Researcher: The target is a RidA family protein from SAR202 cluster bacterium AD-804-J14_MRT_500m: MPVERINPKGMADPTGIVHIVRDKNTAYISGQVGRKPDGTLAGMDIRTQTQQVFENLKLALAAVHAGFGDITKTTIYLTDRTDLEGFRDVRNQYLTGELPASTLAFVLGLADPDMKVEVEATVAIPG

The starting nanobody, numbered sequentially along its chain, is: EVQLVESGGGLVQAGGSLRLSCVASGITVEDNYLAWYRQPPGNERDWVATITKYDTDYADSVKGRFTVSRDNAKNTLYLQMNSLEPEDTATYYCWDALFTIWGQGTLVTVSS

A model of the two together, with the target as the first chain:
Amino acid sequence: MPVERINPKGMADPTGIVHIVRDKNTAYISGQVGRKPDGTLAGMDIRTQTQQVFENLKLALAAVHAGFGDITKTTIYLTDRTDLEGFRDVRNQYLTGELPASTLAFVLGLADPDMKVEVEATVAIPG
Amino acid sequence: EVQLVESGGGLVQAGGSLRLSCVASGITVEDNYLAWYRQPPGNERDWVATITKYDTDYADSVKGRFTVSRDNAKNTLYLQMNSLEPEDTATYYCWDALFTIWGQGTLVTVSS
Repeated sequence: MPVERINPKGMADPTGIVHIVRDKNTAYISGQVGRKPDGTLAGMDIRTQTQQVFENLKLALAAVHAGFGDITKTTIYLTDRTDLEGFRDVRNQYLTGELPASTLAFVLGLADPDMKVEVEATVAIPG
Repeated sequence: EVQLVESGGGLVQAGGSLRLSCVASGITVEDNYLAWYRQPPGNERDWVATITKYDTDYADSVKGRFTVSRDNAKNTLYLQMNSLEPEDTATYYCWDALFTIWGQGTLVTVSS
């Protein structure tokens, strides 16, 4: 079965990558940042950017007919240690049921100096 | 407590129409990712339709015949089913992506 590459409606246009690669029953979702559909950051604070990250993940999940409980692994990059609580507060509003395996690390920066958070996800597609 | 309650199923002749409703409580339908699934007798659940903030999408077998929509004021998801075929006979479920919650289902029987 061929590998499927998907850029869902409502997600910002990616440069040089796709948002989702589906290989059989596994989807790999590119790291999501706090960008709105028009490509601009949703805000300058961690809570606003994290909310946009999970709204972007929601659209990626929809494209493969999966829910948040189908995420098997998250990898989380933050740029500021003081943002950990704000990130977790928002994440816990989305990851409420079946929880994924997770890595969280603090990094020197992301692709844009104003980006505070990036979340990569791997999904087990139902059915 | 999060609940989804489906209604509107019943017996309908082939070629007919039905509208299913899914009333949500504990979550909002506005801008949310929700879906309809169906389980034909003796078979697994199949995806039917998805609605997100920006898009709707449909299984090939129902495309052009079924329409998913929502009424934010009533916190209700709808599935308008037109040109029904006997193969559409199933229990229909609404589903929530955030909590992975299913409704109880509503039975649709399409007679030839």

Modeller: Every structure and outcome here is a computed prediction, untested by experiment.

Researcher: In the binder's CDR1, Tyr33 touches target Lys58, Leu61, Ala62 and Ala66; in CDR2, Tyr54 touches Lys9, Gly10, Pro37 and Leu59. Does binding get worse or better with tryptophan in place of Tyr33 and glycine in place of Tyr54?

Modeller: Far worse, the prediction says, with no reliable binding position. Added bulk or the lost ring could be responsible; the changes cannot be separated.

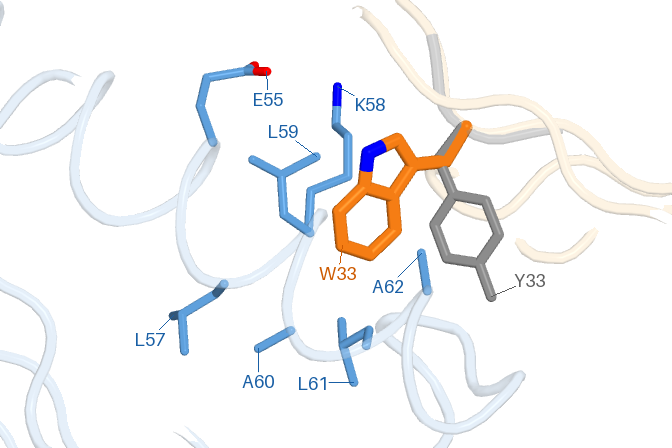
Tryptophan at binder position 33, overlaid on the earlier pose near Lys58, Leu59 and Ala62, with the old side chain gray, the new orange and the target blue. The close-ups each come from a single predicted structure, whose polar contacts are dashed; some don't hold up in repeat predictions, and the text doesn't count them.

Researcher: CDR3's Ala97 hydrogen-bonds backbone to backbone with target Phe68. How does serine in place of Ala97 affect recognition?

Modeller: Predicted recognition suffers greatly, and the placement becomes uncertain. A hydroxyl may be costly to bury here.

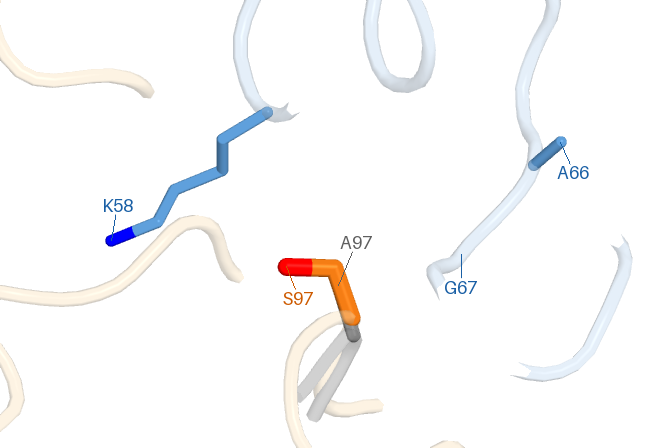
Serine replacing binder Ala97, near target Lys58, Ala66 and Gly67.

Researcher: CDR1's Asp31 has no steady target contact. Would one anticipate weaker binding with lysine in place of Asp31, together with threonine in place of Ala97?

Modeller: Yes, much weaker binding is anticipated. Lys31's backbone bonds to target Lys58, while Thr97 touches Gly67 and keeps the Phe68 bond. A hydroxyl at 97 is again suspect, but so is positive charge near Lys58.

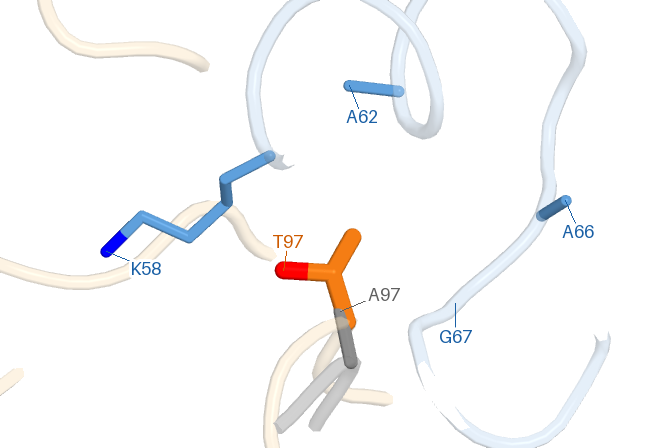
Threonine replacing binder Ala97, near target Lys58, Ala62, Ala66 and Gly67.

Researcher: CDR3's Leu98 rests against target Phe68 and Tyr94. Is methionine in place of Leu98, with valine in place of Ala97, an improvement?

Modeller: Yes, a predicted improvement, and this variant becomes the reference. Val97 reaches Ala62 and keeps the Phe68 bond, while Met98 retains leucine's partners. Binder Thr100 gains a hydrogen bond to Gly69's backbone, and Tyr33 trades Leu61 and Ala66 for Leu59. Better nonpolar filling is plausible, though neither change is isolated.

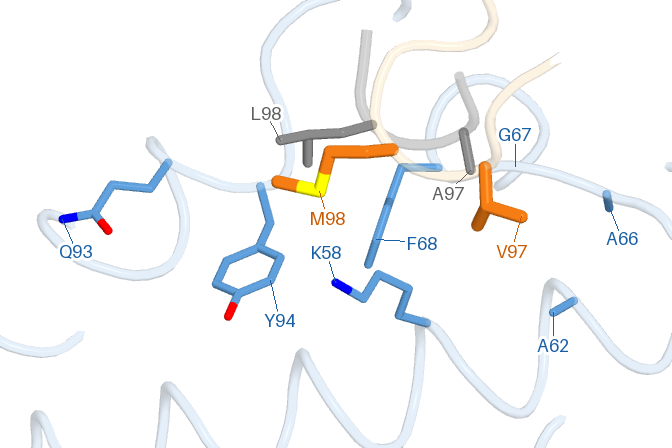
Binder Val97 and Met98 with target Lys58, Ala62, Phe68 and Tyr94.

Researcher: CDR2's Thr52 lies against target Leu59. Would proline in place of Thr52 bind weaker than the reference, or stronger?

Modeller: Much weaker, most likely; no dependable pose emerges. Proline's constrained backbone may distort the loop.

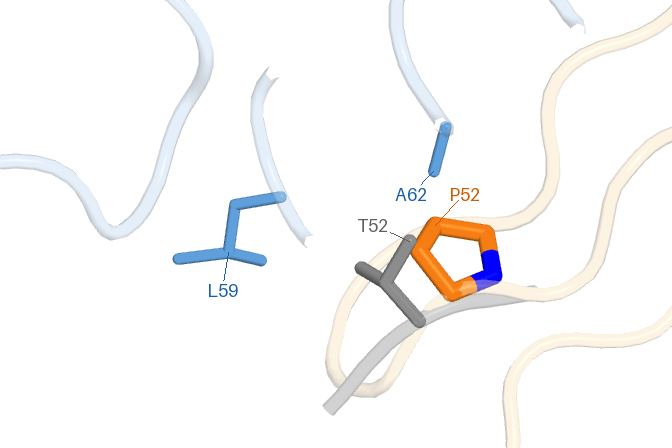
Proline replacing binder Thr52, near target Leu59 and Ala62.

Researcher: Next door, Lys53 makes no lasting target contact. Does binding get worse or better with aspartate in place of Lys53?

Modeller: Better, by prediction, so this is the new reference. Asp53 makes no lasting contact either, but Val97 now touches target Gly67 and Met98 reaches Lys58. Negative charge might complement the target's Lys9 and Lys58 from a distance; direct contacts don't explain the gain.

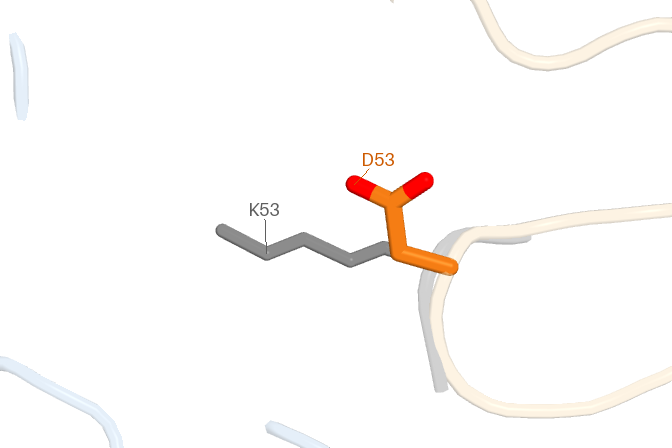
Aspartate replacing binder Lys53, with no target residue close enough to draw.

Researcher: What does serine in place of Thr52, Leu59's partner, do to recognition?

Modeller: Modelled recognition suffers. Serine only grazes target Leu59, suggesting that threonine's methyl group provides useful contact.

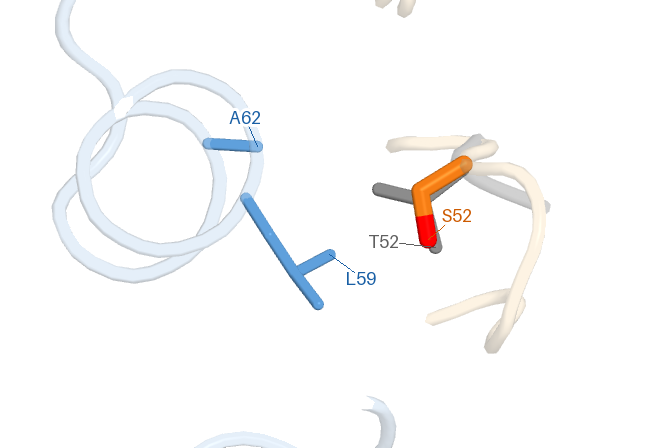
Serine replacing binder Thr52, near target Leu59 and Ala62.

Researcher: Val97 now sits among target Lys58, Leu61, Ala62, Gly67 and Phe68. Should I anticipate weaker binding with isoleucine in place of Val97?

Modeller: Yes, weaker binding is expected. The backbone bond survives, but side-chain contact with Gly67 and Phe68 goes, and binder Tyr33 loses Ala62. The extra carbon probably overfills the space.

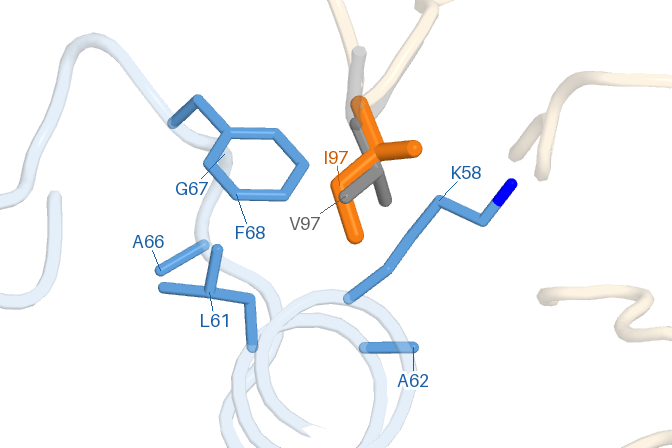
Isoleucine replacing binder Val97, among target Lys58, Leu61, Ala62, Gly67 and Phe68.

Researcher: Tyr33 covers target Lys58, Leu59 and Ala62. Does lysine in place of Tyr33 improve binding?

Modeller: No, a large predicted regression, with no trustworthy placement. Lysine removes a broad ring from the helix surface and probably puts like charge beside Lys58.

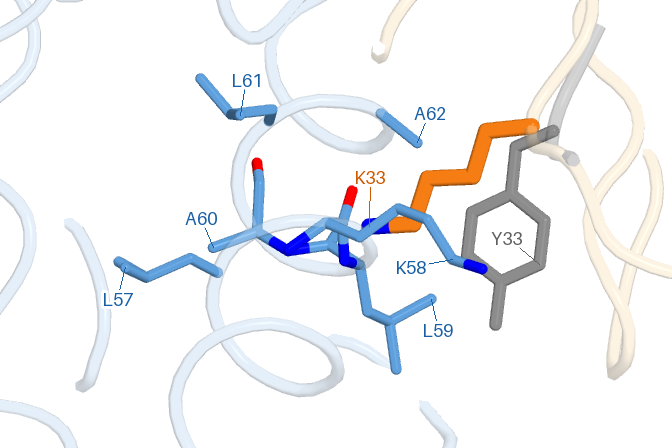
Lysine at binder position 33, overlaid on the earlier pose near target Lys58, Leu59 and Ala62.

Researcher: CDR2's Asp55 touches target Lys9. Would tryptophan in place of Asp55 bind weaker or stronger?

Modeller: Stronger, according to the prediction, and it joins the reference. Trp55 keeps the Lys9 contact, hydrogen-bonds to its backbone, and extends over Leu59, Ala62 and Ala63. The large ring seems to bridge loop and helix, covering nonpolar surface aspartate cannot reach.

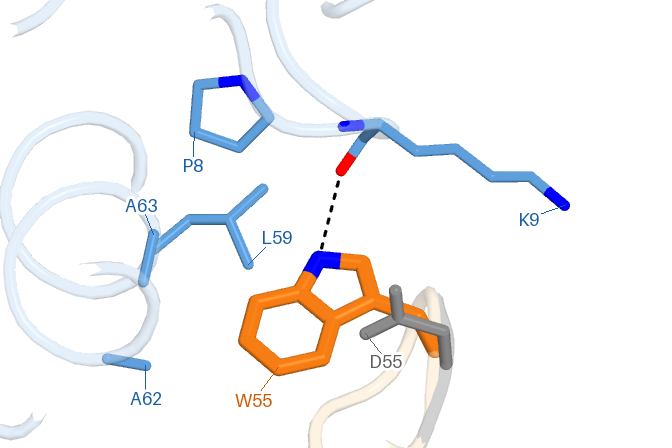
Tryptophan replacing binder Asp55, near target Lys9, Leu59, Ala62 and Ala63.

Researcher: CDR3's Trp95 lies against target Ala66 and Gly67. Is binding worse or better with tyrosine in place of Trp95?

Modeller: Far worse, most likely. Tyr95 keeps Ala66 and hydrogen-bonds to Asp70 and Gly67's backbone, but binder Val97 loses its packing with Lys58, Leu61 and Phe68. The new bonds apparently cannot compensate for a poorly seated CDR3.

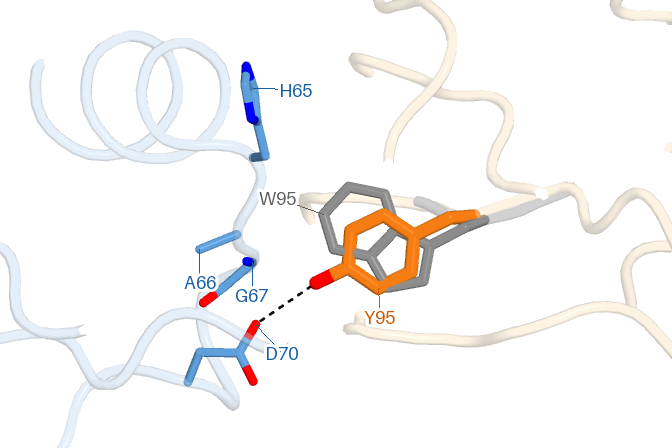
Tyrosine replacing binder Trp95, near target Ala66, Gly67 and Asp70.

Researcher: Tyr54 now contacts target Gly10, Pro37 and Leu59. How does arginine in place of Tyr54 affect recognition?

Modeller: Recognition is predicted to suffer. Arg54 bonds to Gly10's backbone and keeps Leu59 but loses Pro37, and binder Val97 and Thr100 shed contacts too. A flat ring probably fits this patch better than a flexible, charged chain.

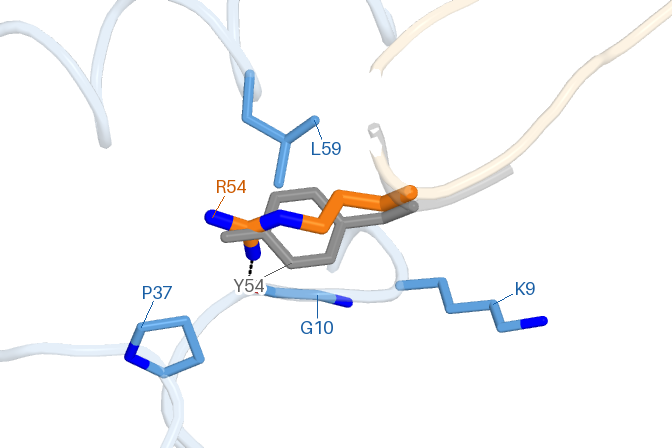
Arginine replacing binder Tyr54, near target Gly10, Pro37 and Leu59.

Researcher: CDR3's Phe99 only brushes target Thr96. Would one anticipate weaker binding with tyrosine in place of Phe99, plus asparagine in place of the helix-covering Tyr33?

Modeller: Yes, far weaker binding is anticipated. Asn33 bonds to Lys58's backbone and keeps Ala62 but loses Leu59, while Tyr99 stays peripheral. Binder Val97 and Thr100 loosen their hold on Phe68. Losing the ring at 33 is the likelier cause, though the changes come together.

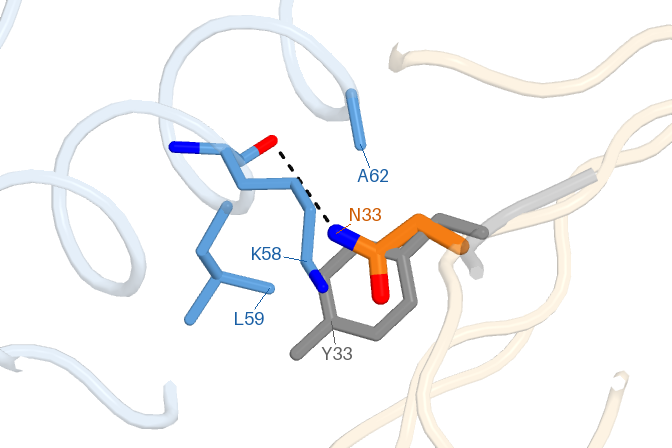
Asparagine replacing binder Tyr33, near target Lys58, Leu59 and Ala62.

Researcher: Is aspartate in place of Thr52, against target Leu59, an improvement?

Modeller: No, a severe computed regression, without a credible pose. Burying a charge against leucine is probably costly.

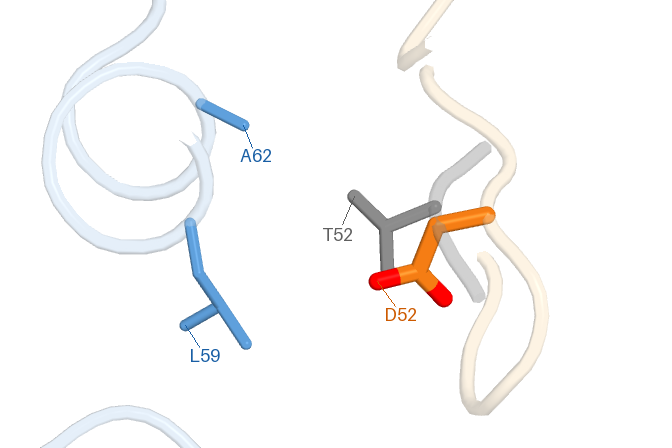
Aspartate replacing binder Thr52, near target Leu59 and Ala62.

Researcher: CDR3's Thr100 touches target Gly67 and Gly69 and hydrogen-bonds to the backbone of Phe68 and Gly69. Would alanine in place of Thr100 bind weaker or stronger?

Modeller: Weaker, most likely. Ala100 has no steady contact, and binder Val97 loses Leu61 and Gly67. Threonine's hydroxyl probably anchors CDR3 to this exposed backbone.

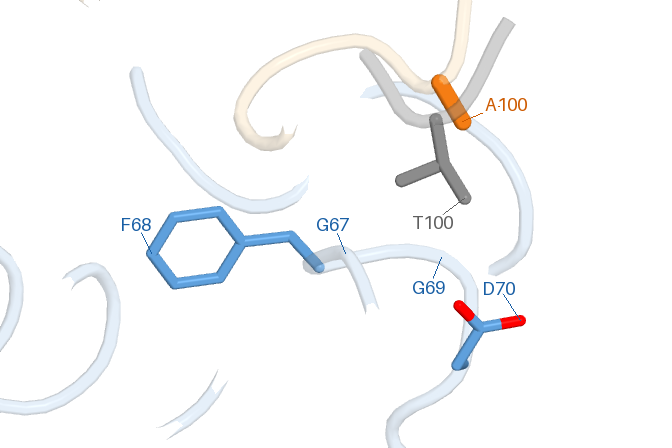
Alanine replacing binder Thr100, near target Gly67, Phe68 and Gly69.

Researcher: Does binding get worse or better with isoleucine in place of Thr52, facing Leu59?

Modeller: Far worse, as modelled. Ile52 still touches Leu59, but binder Tyr54 loses Pro37, Trp55 loses Leu59 and Val97 loses Leu61. Extra bulk, or the missing hydroxyl, may displace the loop.

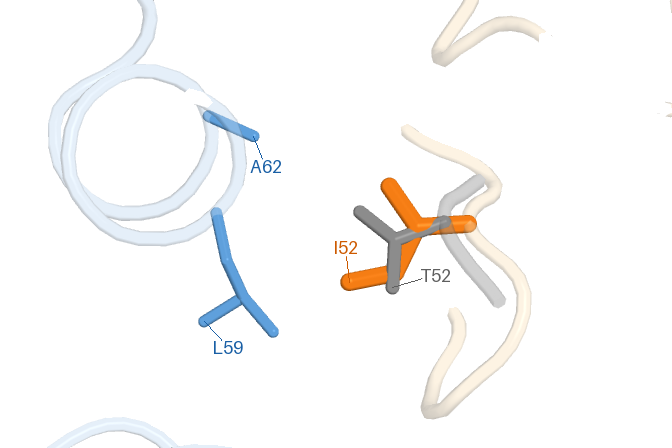
Isoleucine replacing binder Thr52, near target Leu59 and Ala62.

Researcher: Which design comes out best?

Modeller: The one carrying Asp53, Trp55, Val97 and Met98, predicted to bind far better than the start, with a confidently modelled interface: EVQLVESGGGLVQAGGSLRLSCVASGITVEDNYLAWYRQPPGNERDWVATITDYWTDYADSVKGRFTVSRDNAKNTLYLQMNSLEPEDTATYYCWDVMFTIWGQGTLVTVSS

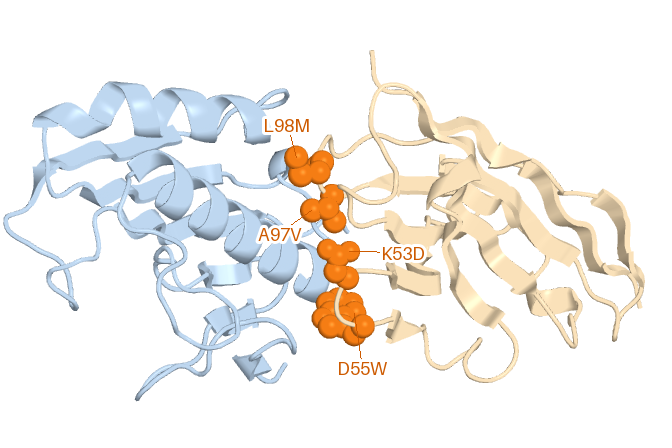
The final complex, target pale blue and binder pale orange, with changed side chains as orange spheres.

Researcher: What does this target want from a binder?

Modeller: The predictions favor broad aromatic cover of the target helix spanning Lys58 to Ala63 and its neighbouring loops, supplied by binder Tyr33, Tyr54, Trp55 and Trp95. They favor close size matching at two spots: threonine at 52 against Leu59, and nonpolar valine at 97, whose backbone pairs with Phe68. Met98 lies against Phe68 and Tyr94, while Thr100 provides a hydroxyl for the loop backbone. Just outside the contact area, aspartate is preferred to lysine at 53.

They disfavor extra bulk at 52 or 97, proline or charge at 52, probably hydroxyls at 97, and giving up aromatic packing for new hydrogen bonds.